# Fitting a nanobody to the helical face of Mini-ribonuclease 3

The target is Mini-ribonuclease 3 from Bacillota, a small enzyme involved in ribosomal RNA maturation.

Target sequence: METRMIPPLALAYIGDSVYELYIREKLLLSGVTNVRRLHGKAVGYVKAKAQAEGLRRIMDILTEEELNVVKRGRNAKSYTVPKNADVQDYRHATGLEALIGYLYLKGDTDRLMFLMEQLISNIDDEKKGE

Starting nanobody: EVQLLESGGGLVQAGDSLRLSCAASGRTYTIFEMGWFRQAPGKEREFVAAIRLKSGKTYYADSVKGRFTISRDNAKNTVYLQMNSLKPEDTAIYYCAADEISISGSYGSPDDVDYWGQGTQVTVSS

This is the structural model for those sequences.
């Protein structure tokens, strides 16, 4: 199955796991070894608000193809919306996750790693401003 | 959540110029691109021009390149469409559009636009 043919919610399903794995690995290797603390810190990166704001800050460096994937993911209809999440934040987070899943399944590892590093930097800046 | 208010439409002669304005209000920090579509009677709404608010990058439909210029004033949350060398074929209702991701990536599909203005009539007589 060609990656461009994969439905956007399926891309986001994969991307959710890819991004969370990246975050957990980065936190673990930085010295956070208590699993309860690791989980608590990881939530600050993967929650819908953090993902939505991170996406907005990187949109100018995305290619047209990548923006298209983000929009497909944001616009995809979901049967479930997490409690305590703003609907617009959730939709944008789904768009970002679709992009991550797309790049992962496409095998574009260098691009994927670059974008995830930009996202972490932007989310760290938002957390400091809180 | 975002409201768009157009102005500047009217009746002009072929060869004349008009400038349309669109002011955005509400949660404007979420908007990535703004632009214009138009709809002639009996036709589908079609893309005219768009601008990325942060970078200033612009996009134009082939039918208006060289004649129309889109610009922005971010301090006023406003975009402008300068329409020069107007032709009777440019007669349409012009709609301001705004999107939290991308207008230009949605060629031929106004269904993908997040926010619309009410439209302003431009009529170009021969």
């Amino acid at each position: 199955m060609e990656t461009r043919m994969i439905p956007p919610l399926a891309l986001a399903y994969i991307g959710d796991s890819v991004y969370e794995l990246y975050i957990r690995e980065k936190l673990l290797l930085s010295g956070v070894t208590n699993v309860r603390r690791l989980h608590g810190k990881a939530v600050g990166y993967v929650k819908a608000k953090a993902q939505a704001e991170g996406l907005r800050r990187i949109m100018d460096i995305l290619t047209e193809e990548e923006l298209n994937v983000v929009k497909r993911g944001r616009n995809a209809k979901s049967y479930t919306v997490p409690k305590n999440a703003d609907v617009q934040d959730y939709r944008h987070a789904t768009g970002l996750e679709a992009l991550i899943g797309y790049l992962y399944l496409k095998g574009d590892t260098d691009r994927l790693m670059f974008l995830m590093e930009q996202l972490i930097s932007n989310i760290d800046d938002e957390k400091k401003g809180e | 959540e975002v409201q768009l208010l157009e102005s500047g439409g009217g009746l002009v002669q072929a060869g004349d110029s008009l400038r349309l304005s669109c002011a955005a209000s509400g949660r404007t920090y979420t908007i990535f691109e703004m632009g214009w579509f138009r709809q002639a009677p009996g036709k589908e709404r079609e893309f005219v021009a768009a601008i990325r608010l942060k970078s200033g990058k612009t996009y134009y439909a082939d039918s208006v390149k060289g004649r129309f210029t889109i610009s922005r004033d971010n301090a006023k949350n406003t975009v402008y469409l300068q329409m020069n060398s107007l032709k009777p074929e440019d007669t349409a209702i012009y709609y301001c559009a705004a999107d939290e991701i991308s207008i230009s990536g949605s060629y031929g599909s106004p269904d993908d636009v997040d926010y619309w203005g009410q439209g302003t009539q431009v009529t170009v007589s021969s």

The site is helical. The target's Met59, Leu67 and Val70 offer a hydrophobic patch, accompanied by acidic Asp60 and Glu64, basic Arg56, Arg57, Lys71 and Arg74, and polar Asn68, Gln88 and His92. The nanobody meets it with its three binding loops, CDR1, CDR2 and CDR3. Numbering is sequential along each chain, not by an antibody scheme.

Each candidate is made from and compared with the reference, the best design so far. All structures and outcomes here are computed, and none has been measured.

## 1. F32I and S55N

With F32I and S55N, the modelled interaction gets much weaker. In the reference, Phe32 of CDR1 rests against the target's Met59, Asp60 and Leu67, while Ser55 of CDR2 only grazes Asp60. The candidate cannot be placed reliably. Branched isoleucine may be a poor substitute for a flat ring, though the changes cannot be separated.

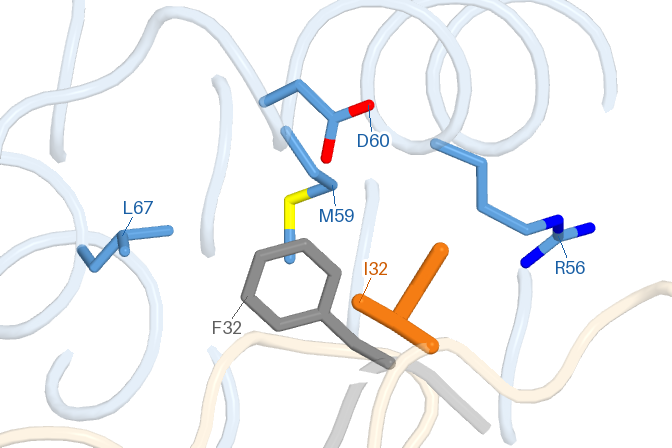
F32I beside target Met59, Asp60 and Leu67, with the old side chain gray, the new one orange and target residues blue. Here and below, any dashes link polar atoms that lie close in one sampled model; a bond that most other predictions lack is treated as absent in the text.

## 2. Y59F and D99L

The modelled interface deteriorates sharply with Y59F and D99L, and no dependable pose remains. Binder Tyr59 had hydrogen-bonded to target Glu64, and binder Asp99 had formed a salt bridge with target Lys71. Phenylalanine lacks the hydroxyl and leucine the charge, so either loss could be responsible.

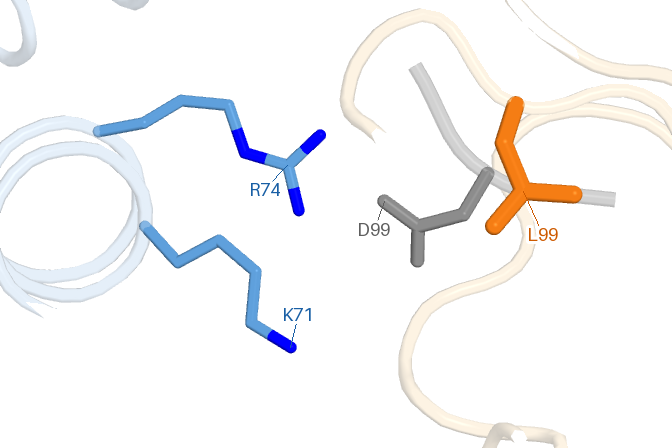
D99L shown with target Lys71 and Arg74.

## 3. Y29D and F32Y

Combining Y29D with F32Y is predicted to diminish binding greatly. Binder Tyr29 only brushes target Arg56, and although aspartate could in principle pair with that arginine, no credible complex emerges. The hydroxyl added at position 32 may be awkward to bury by the hydrophobic patch, or CDR1 may need Tyr29 for its shape.

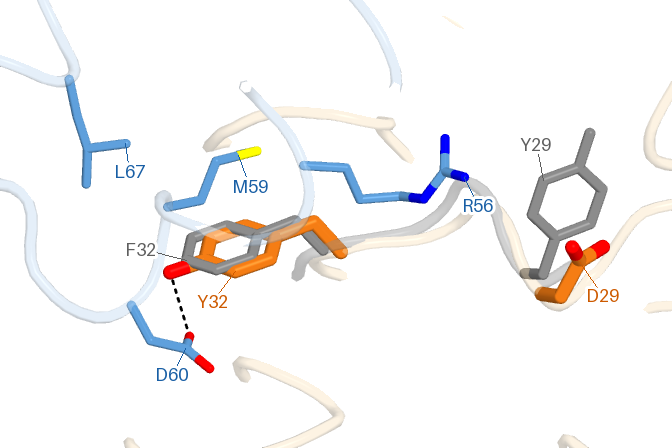
F32Y and Y29D with target Arg56, Met59, Asp60 and Leu67.

## 4. F32V and R52I

The candidate carrying F32V and R52I is far inferior by the score. Valine offers less surface than the ring that covered target Met59 and Leu67, and isoleucine cannot reproduce the salt bridge from binder Arg52 to target Glu64. Both losses plausibly contribute, but the pose is too uncertain to tell.

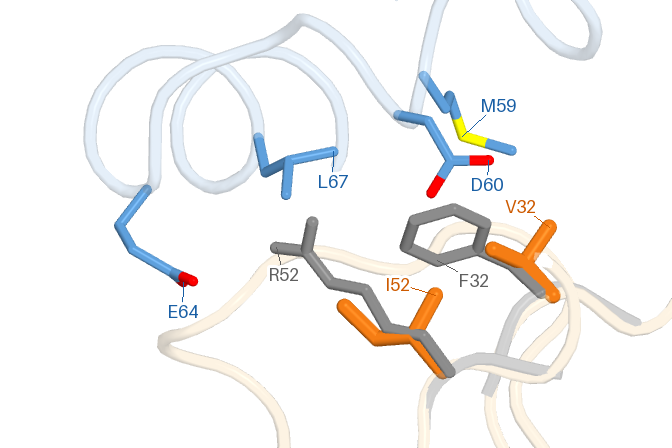
F32V and R52I laid onto the reference pose, near target Met59, Asp60, Glu64 and Leu67.

## 5. K54L and I101M

K54L together with I101M is expected to reduce affinity severely. In the reference, binder Lys54 lies against target Asp60, and Ile101 of CDR3 nestles against target Val70, Lys71 and Arg74. Leucine removes a positive charge beside an acid, and flexible methionine may fit less snugly than isoleucine. With no trustworthy pose, both explanations remain conjecture.

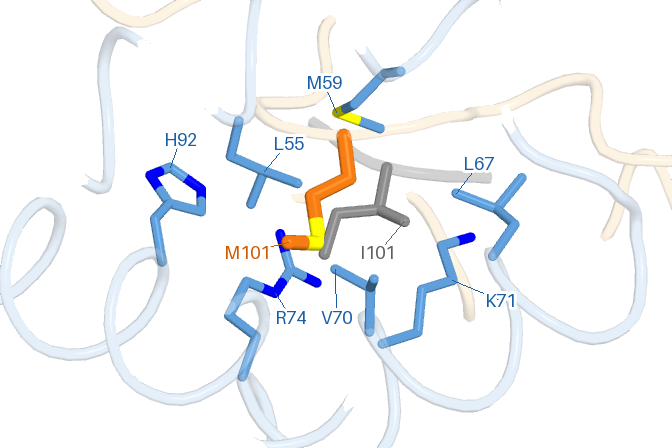
I101M among target Met59, Leu67, Val70, Lys71 and Arg74.

## 6. D99E and I101Q

After D99E and I101Q, the modelled interaction is far weaker, and the nanobody has no settled position. Glutamate keeps the charge that paired with target Lys71 but holds it farther out. Glutamine brings a polar amide to where isoleucine met target Val70. Either altered reach or lost hydrophobic packing could account for the result.

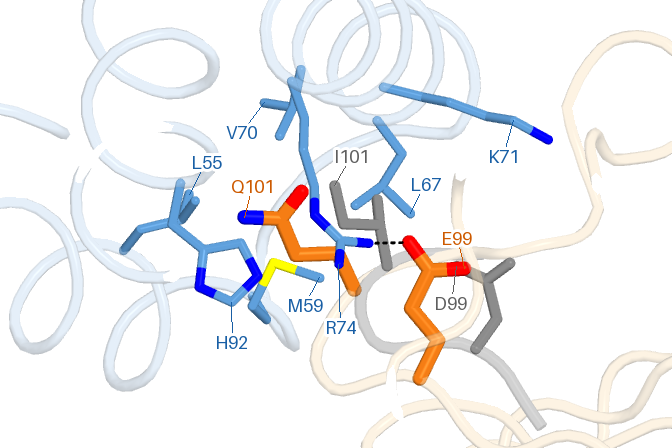
I101Q and D99E with target Val70, Lys71, Arg74 and their neighbours.

## 7. Y59K and S102F

Y59K and S102F leave predicted binding about the same, so the reference stays. Binder Lys59 makes no lasting contact in place of the hydrogen bond to target Glu64. Binder Phe102 keeps serine's backbone hydrogen bond to target Lys71 and adds packing against Leu67 and Asn68.

Elsewhere, binder Arg27 and Arg52 gain salt bridges to target Asp86 and Asp60 respectively, while binder Phe32 leaves Leu67. Gains and losses seem to cancel.

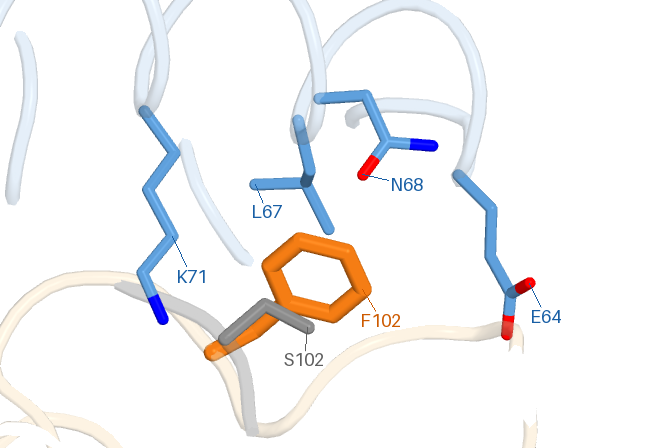
S102F beside target Glu64, Leu67, Asn68 and Lys71.

## 8. S102G and S104L

Introducing S102G and S104L makes the modelled interface deteriorate drastically, leaving no reliable pose. Binder Ser102 had a backbone hydrogen bond to target Lys71, and binder Ser104 lightly touched target Glu64. Glycine can still make backbone bonds but may loosen CDR3, while leucine would put a greasy group near a carboxylate.

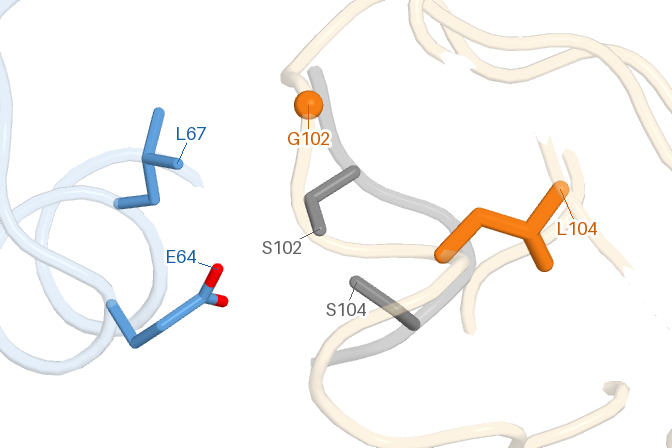
S102G and S104L superimposed on the reference pose, with target Glu64 and Leu67.

## 9. Y29S and R52G

Y29S with R52G is predicted to diminish binding steeply. Binder Tyr29 had only a glancing contact with target Arg56, whereas binder Arg52 supplied a salt bridge to Glu64 that glycine cannot make. As in candidate 4, replacing this arginine coincides with an unresolved pose, which suggests that it matters, although it is not changed alone.

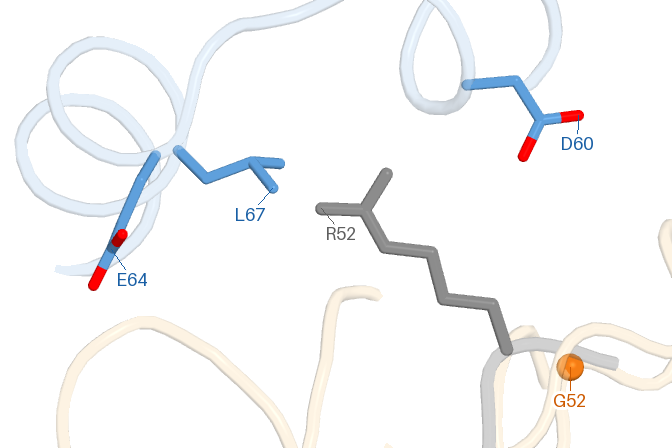
R52G near target Asp60, Glu64 and Leu67.

## 10. F32K and E100V

A much weaker modelled interaction follows from F32K and E100V. Lysine brings a charge to the position that covered target Met59 and Leu67, and valine cannot keep the hydrogen bond from binder Glu100 to target His92. Both look chemically mismatched, though there is no convincing complex to inspect.

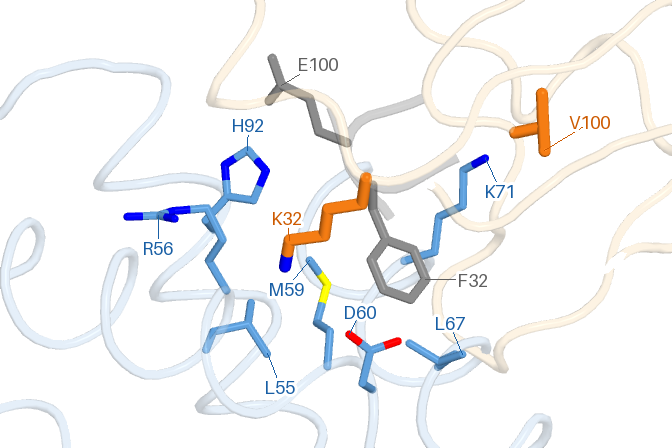
F32K and E100V laid onto the reference pose, with target Met59, Asp60, Leu67 and His92.

## 11. F32Y and K54N

F32Y paired with K54N proves far inferior by the score, and its placement is uncertain. Asparagine is shorter than the lysine that lay against target Asp60, and it is uncharged. Tyrosine at binder position 32 has now fared badly with different partners, hinting that its hydroxyl is unwelcome near target Met59 and Leu67.

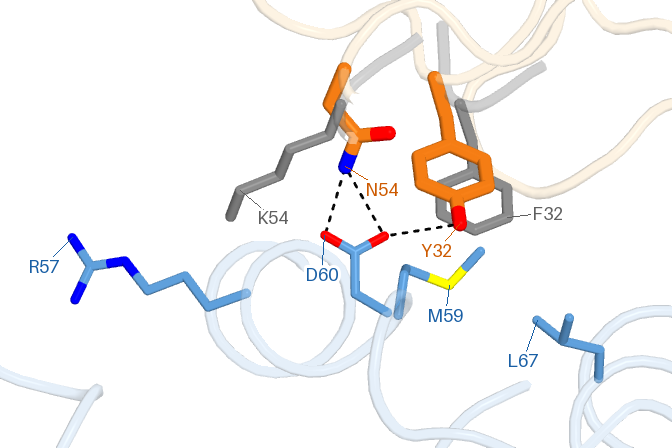
F32Y and K54N beside target Arg57, Met59, Asp60 and Leu67.

## 12. K57R and D114Y

K57R and D114Y are expected to reduce affinity. Binder Arg57 turns a marginal contact with target Glu64 into a salt bridge, while binder Tyr114 trades the salt bridge to target Arg74 for packing against Arg74, Gln88 and His92.

Target Lys71 also loses its salt bridge with binder Asp99 and its backbone hydrogen bond with binder Asp112, and binder Arg27 approaches the like-charged target Arg56. These costs apparently outweigh the gains, and the starting design remains the reference.

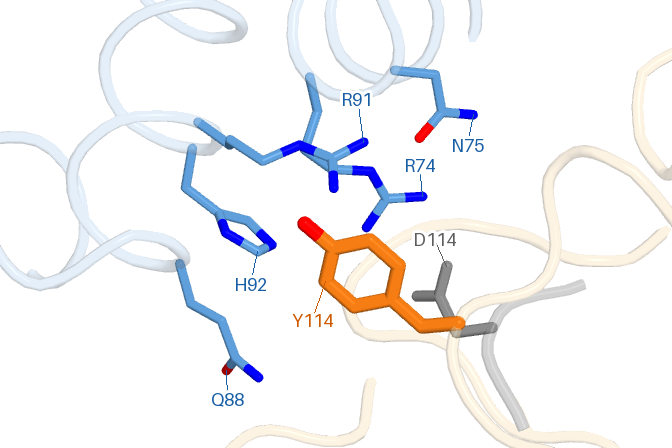
D114Y with target Arg74, Gln88 and His92.

## 13. Y29I and E100Y

With Y29I and E100Y, the modelled interface deteriorates greatly, and no clear binding mode is found. Binder Tyr29 was peripheral, just reaching target Arg56, but binder Glu100 hydrogen-bonded to target His92. A bulky, neutral ring may suit that spot less well than a carboxylate, though a disturbed CDR1 is also possible.

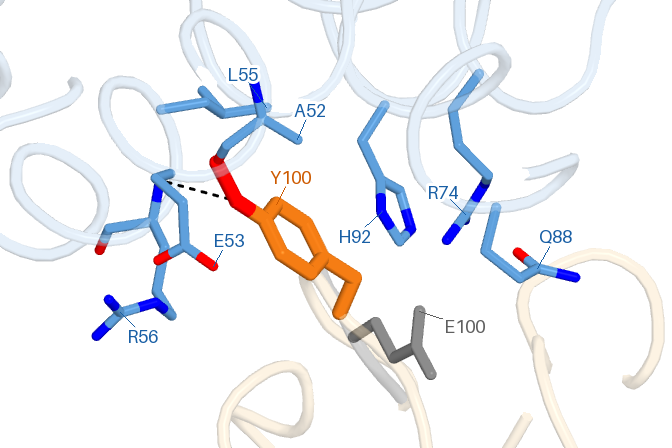
E100Y among target Arg56, Arg74, Gln88 and His92.

## 14. K54R and G105A

K54R together with G105A is predicted to boost binding, and this candidate becomes the reference. Where lysine merely lay against target Asp60, binder Arg54 forms a salt bridge with it and hydrogen-bonds to the backbone of target Arg56. Arginine's broad guanidinium group is well suited to such double duty.

Binder Gly105 had no persistent contact, but Ala105 makes backbone hydrogen bonds to target Glu64 and Asn68 and sits against Leu67 and Asn68, perhaps because alanine steadies the loop. Binder Ser104 gains a hydrogen bond to Glu64, while binder Phe32 loses touch with Leu67. Either change, or both, could explain the gain.

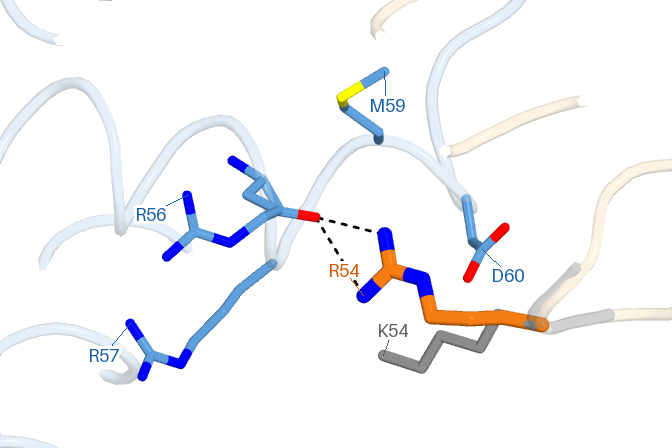
K54R beside target Arg56, Arg57, Met59 and Asp60.

## 15. Y59F and G108Y

The modelled interaction gets stronger with Y59F and G108Y, so both join K54R and G105A in the reference. Binder Tyr59 had packed against target Glu64 and hydrogen-bonded to it, whereas Phe59 scarcely reaches it. Binder position 108 has no steady target contact as either glycine or tyrosine.

The contacts do not explain the gain, though an effect on CDR3's shape is conceivable. That Y59F is tolerated here casts suspicion on D99L in candidate 2, albeit in a different background.

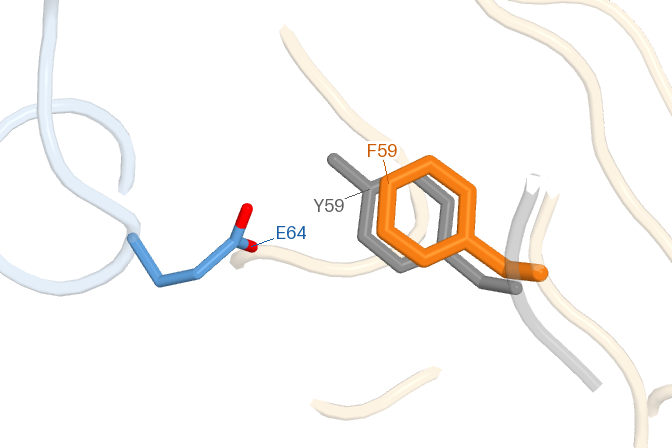
Y59F shown with target Glu64.

## 16. D99S and S106D

D99S plus S106D is inferior by the score, and neither is kept. Binder Ser99 gives up the salt bridge to target Lys71. Binder Ser106 had hydrogen-bonded to that same lysine, but Asp106, despite its complementary charge, leans on target Asn68 instead.

Other binder contacts go too: Arg54 with the Arg56 backbone, Ile101 with Val70, and Ser102's backbone bond with Lys71. Binder Thr30 and Phe32 gain packing on target Arg56 and Leu67 respectively, and binder Lys57 bridges to Glu64, but this apparently fails to compensate.

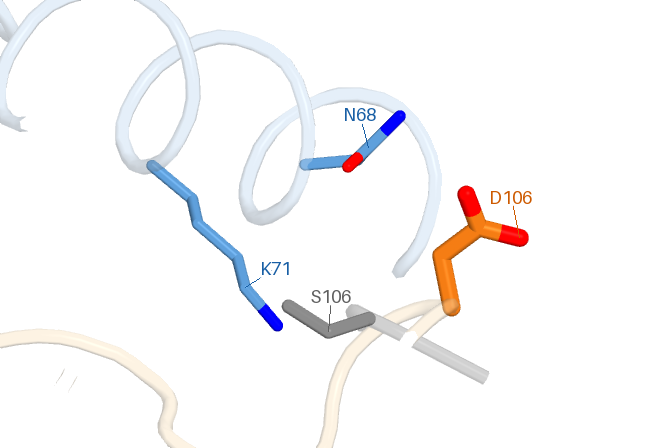
S106D near target Asn68 and Lys71.

## 17. E100D and A105Y

E100D and A105Y are expected to reduce affinity sharply. In the reference, binder Glu100 has a salt bridge to target Arg74 and a hydrogen bond to His92, while the shorter Asp100 only rests against His92. Binder Tyr105 lies against target Glu64, without alanine's backbone bonds or its packing on Leu67 and Asn68.

Binder Ser102 also parts from Leu67, and Ser104 loses its bond to Glu64. Probably one side chain is too short and the other too large, though their shares are unknown.

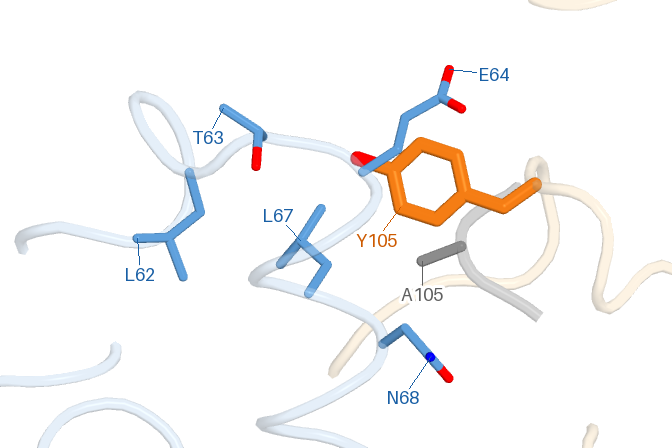
A105Y with target Glu64, Leu67 and Asn68.

## What this target wants

The best design is candidate 15, carrying K54R, Y59F, G105A and G108Y. It is far superior to the start by the score, and its interface is predicted with moderate confidence.

Final nanobody: EVQLLESGGGLVQAGDSLRLSCAASGRTYTIFEMGWFRQAPGKEREFVAAIRLRSGKTFYADSVKGRFTISRDNAKNTVYLQMNSLKPEDTAIYYCAADEISISASYYSPDDVDYWGQGTQVTVSS

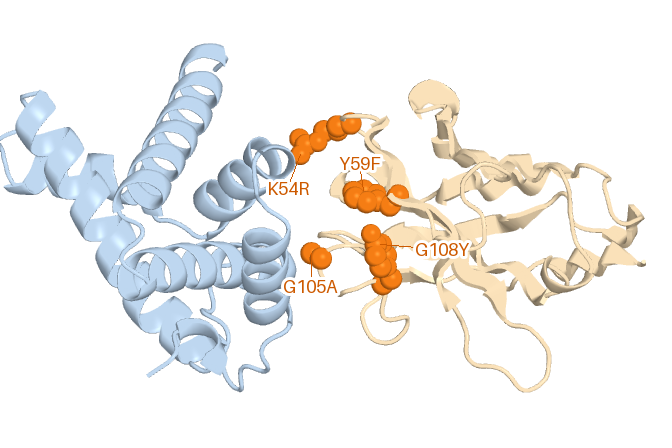
The final complex, with the target pale blue, the binder pale orange and side chains that differ from the start as orange spheres.

The predictions favor hydrophobic packing supported by matched charges, although paired changes make each position's preference an inference. Binder Phe32 supplies a plain aromatic ring against target Met59 and Asp60, and Ile101 a branched aliphatic group against Met59, Val70 and Lys71. In CDR2, Arg52 and Arg54 meet the target's acidic Glu64 and Asp60. In CDR3, Asp99 pairs with target Lys71, while Asp114 and the longer Glu100 pair with Arg74.

They also favor small residues at binder positions 104 to 106, where serine, alanine and serine hydrogen-bond to target Glu64, Asn68 and Lys71. Binder Ser102 and Asp112 add backbone bonds to Lys71, and position 102 can keep its bond as phenylalanine. Binder Phe59 and Tyr108 are favored as a pair, without an evident contact role.

The predictions argue against replacing the binder's Phe32 or Ile101, stripping its paired charges, shortening Glu100 or adding bulk at 104 and 105. They also disfavor new contacts gained at the expense of the network around target Lys71.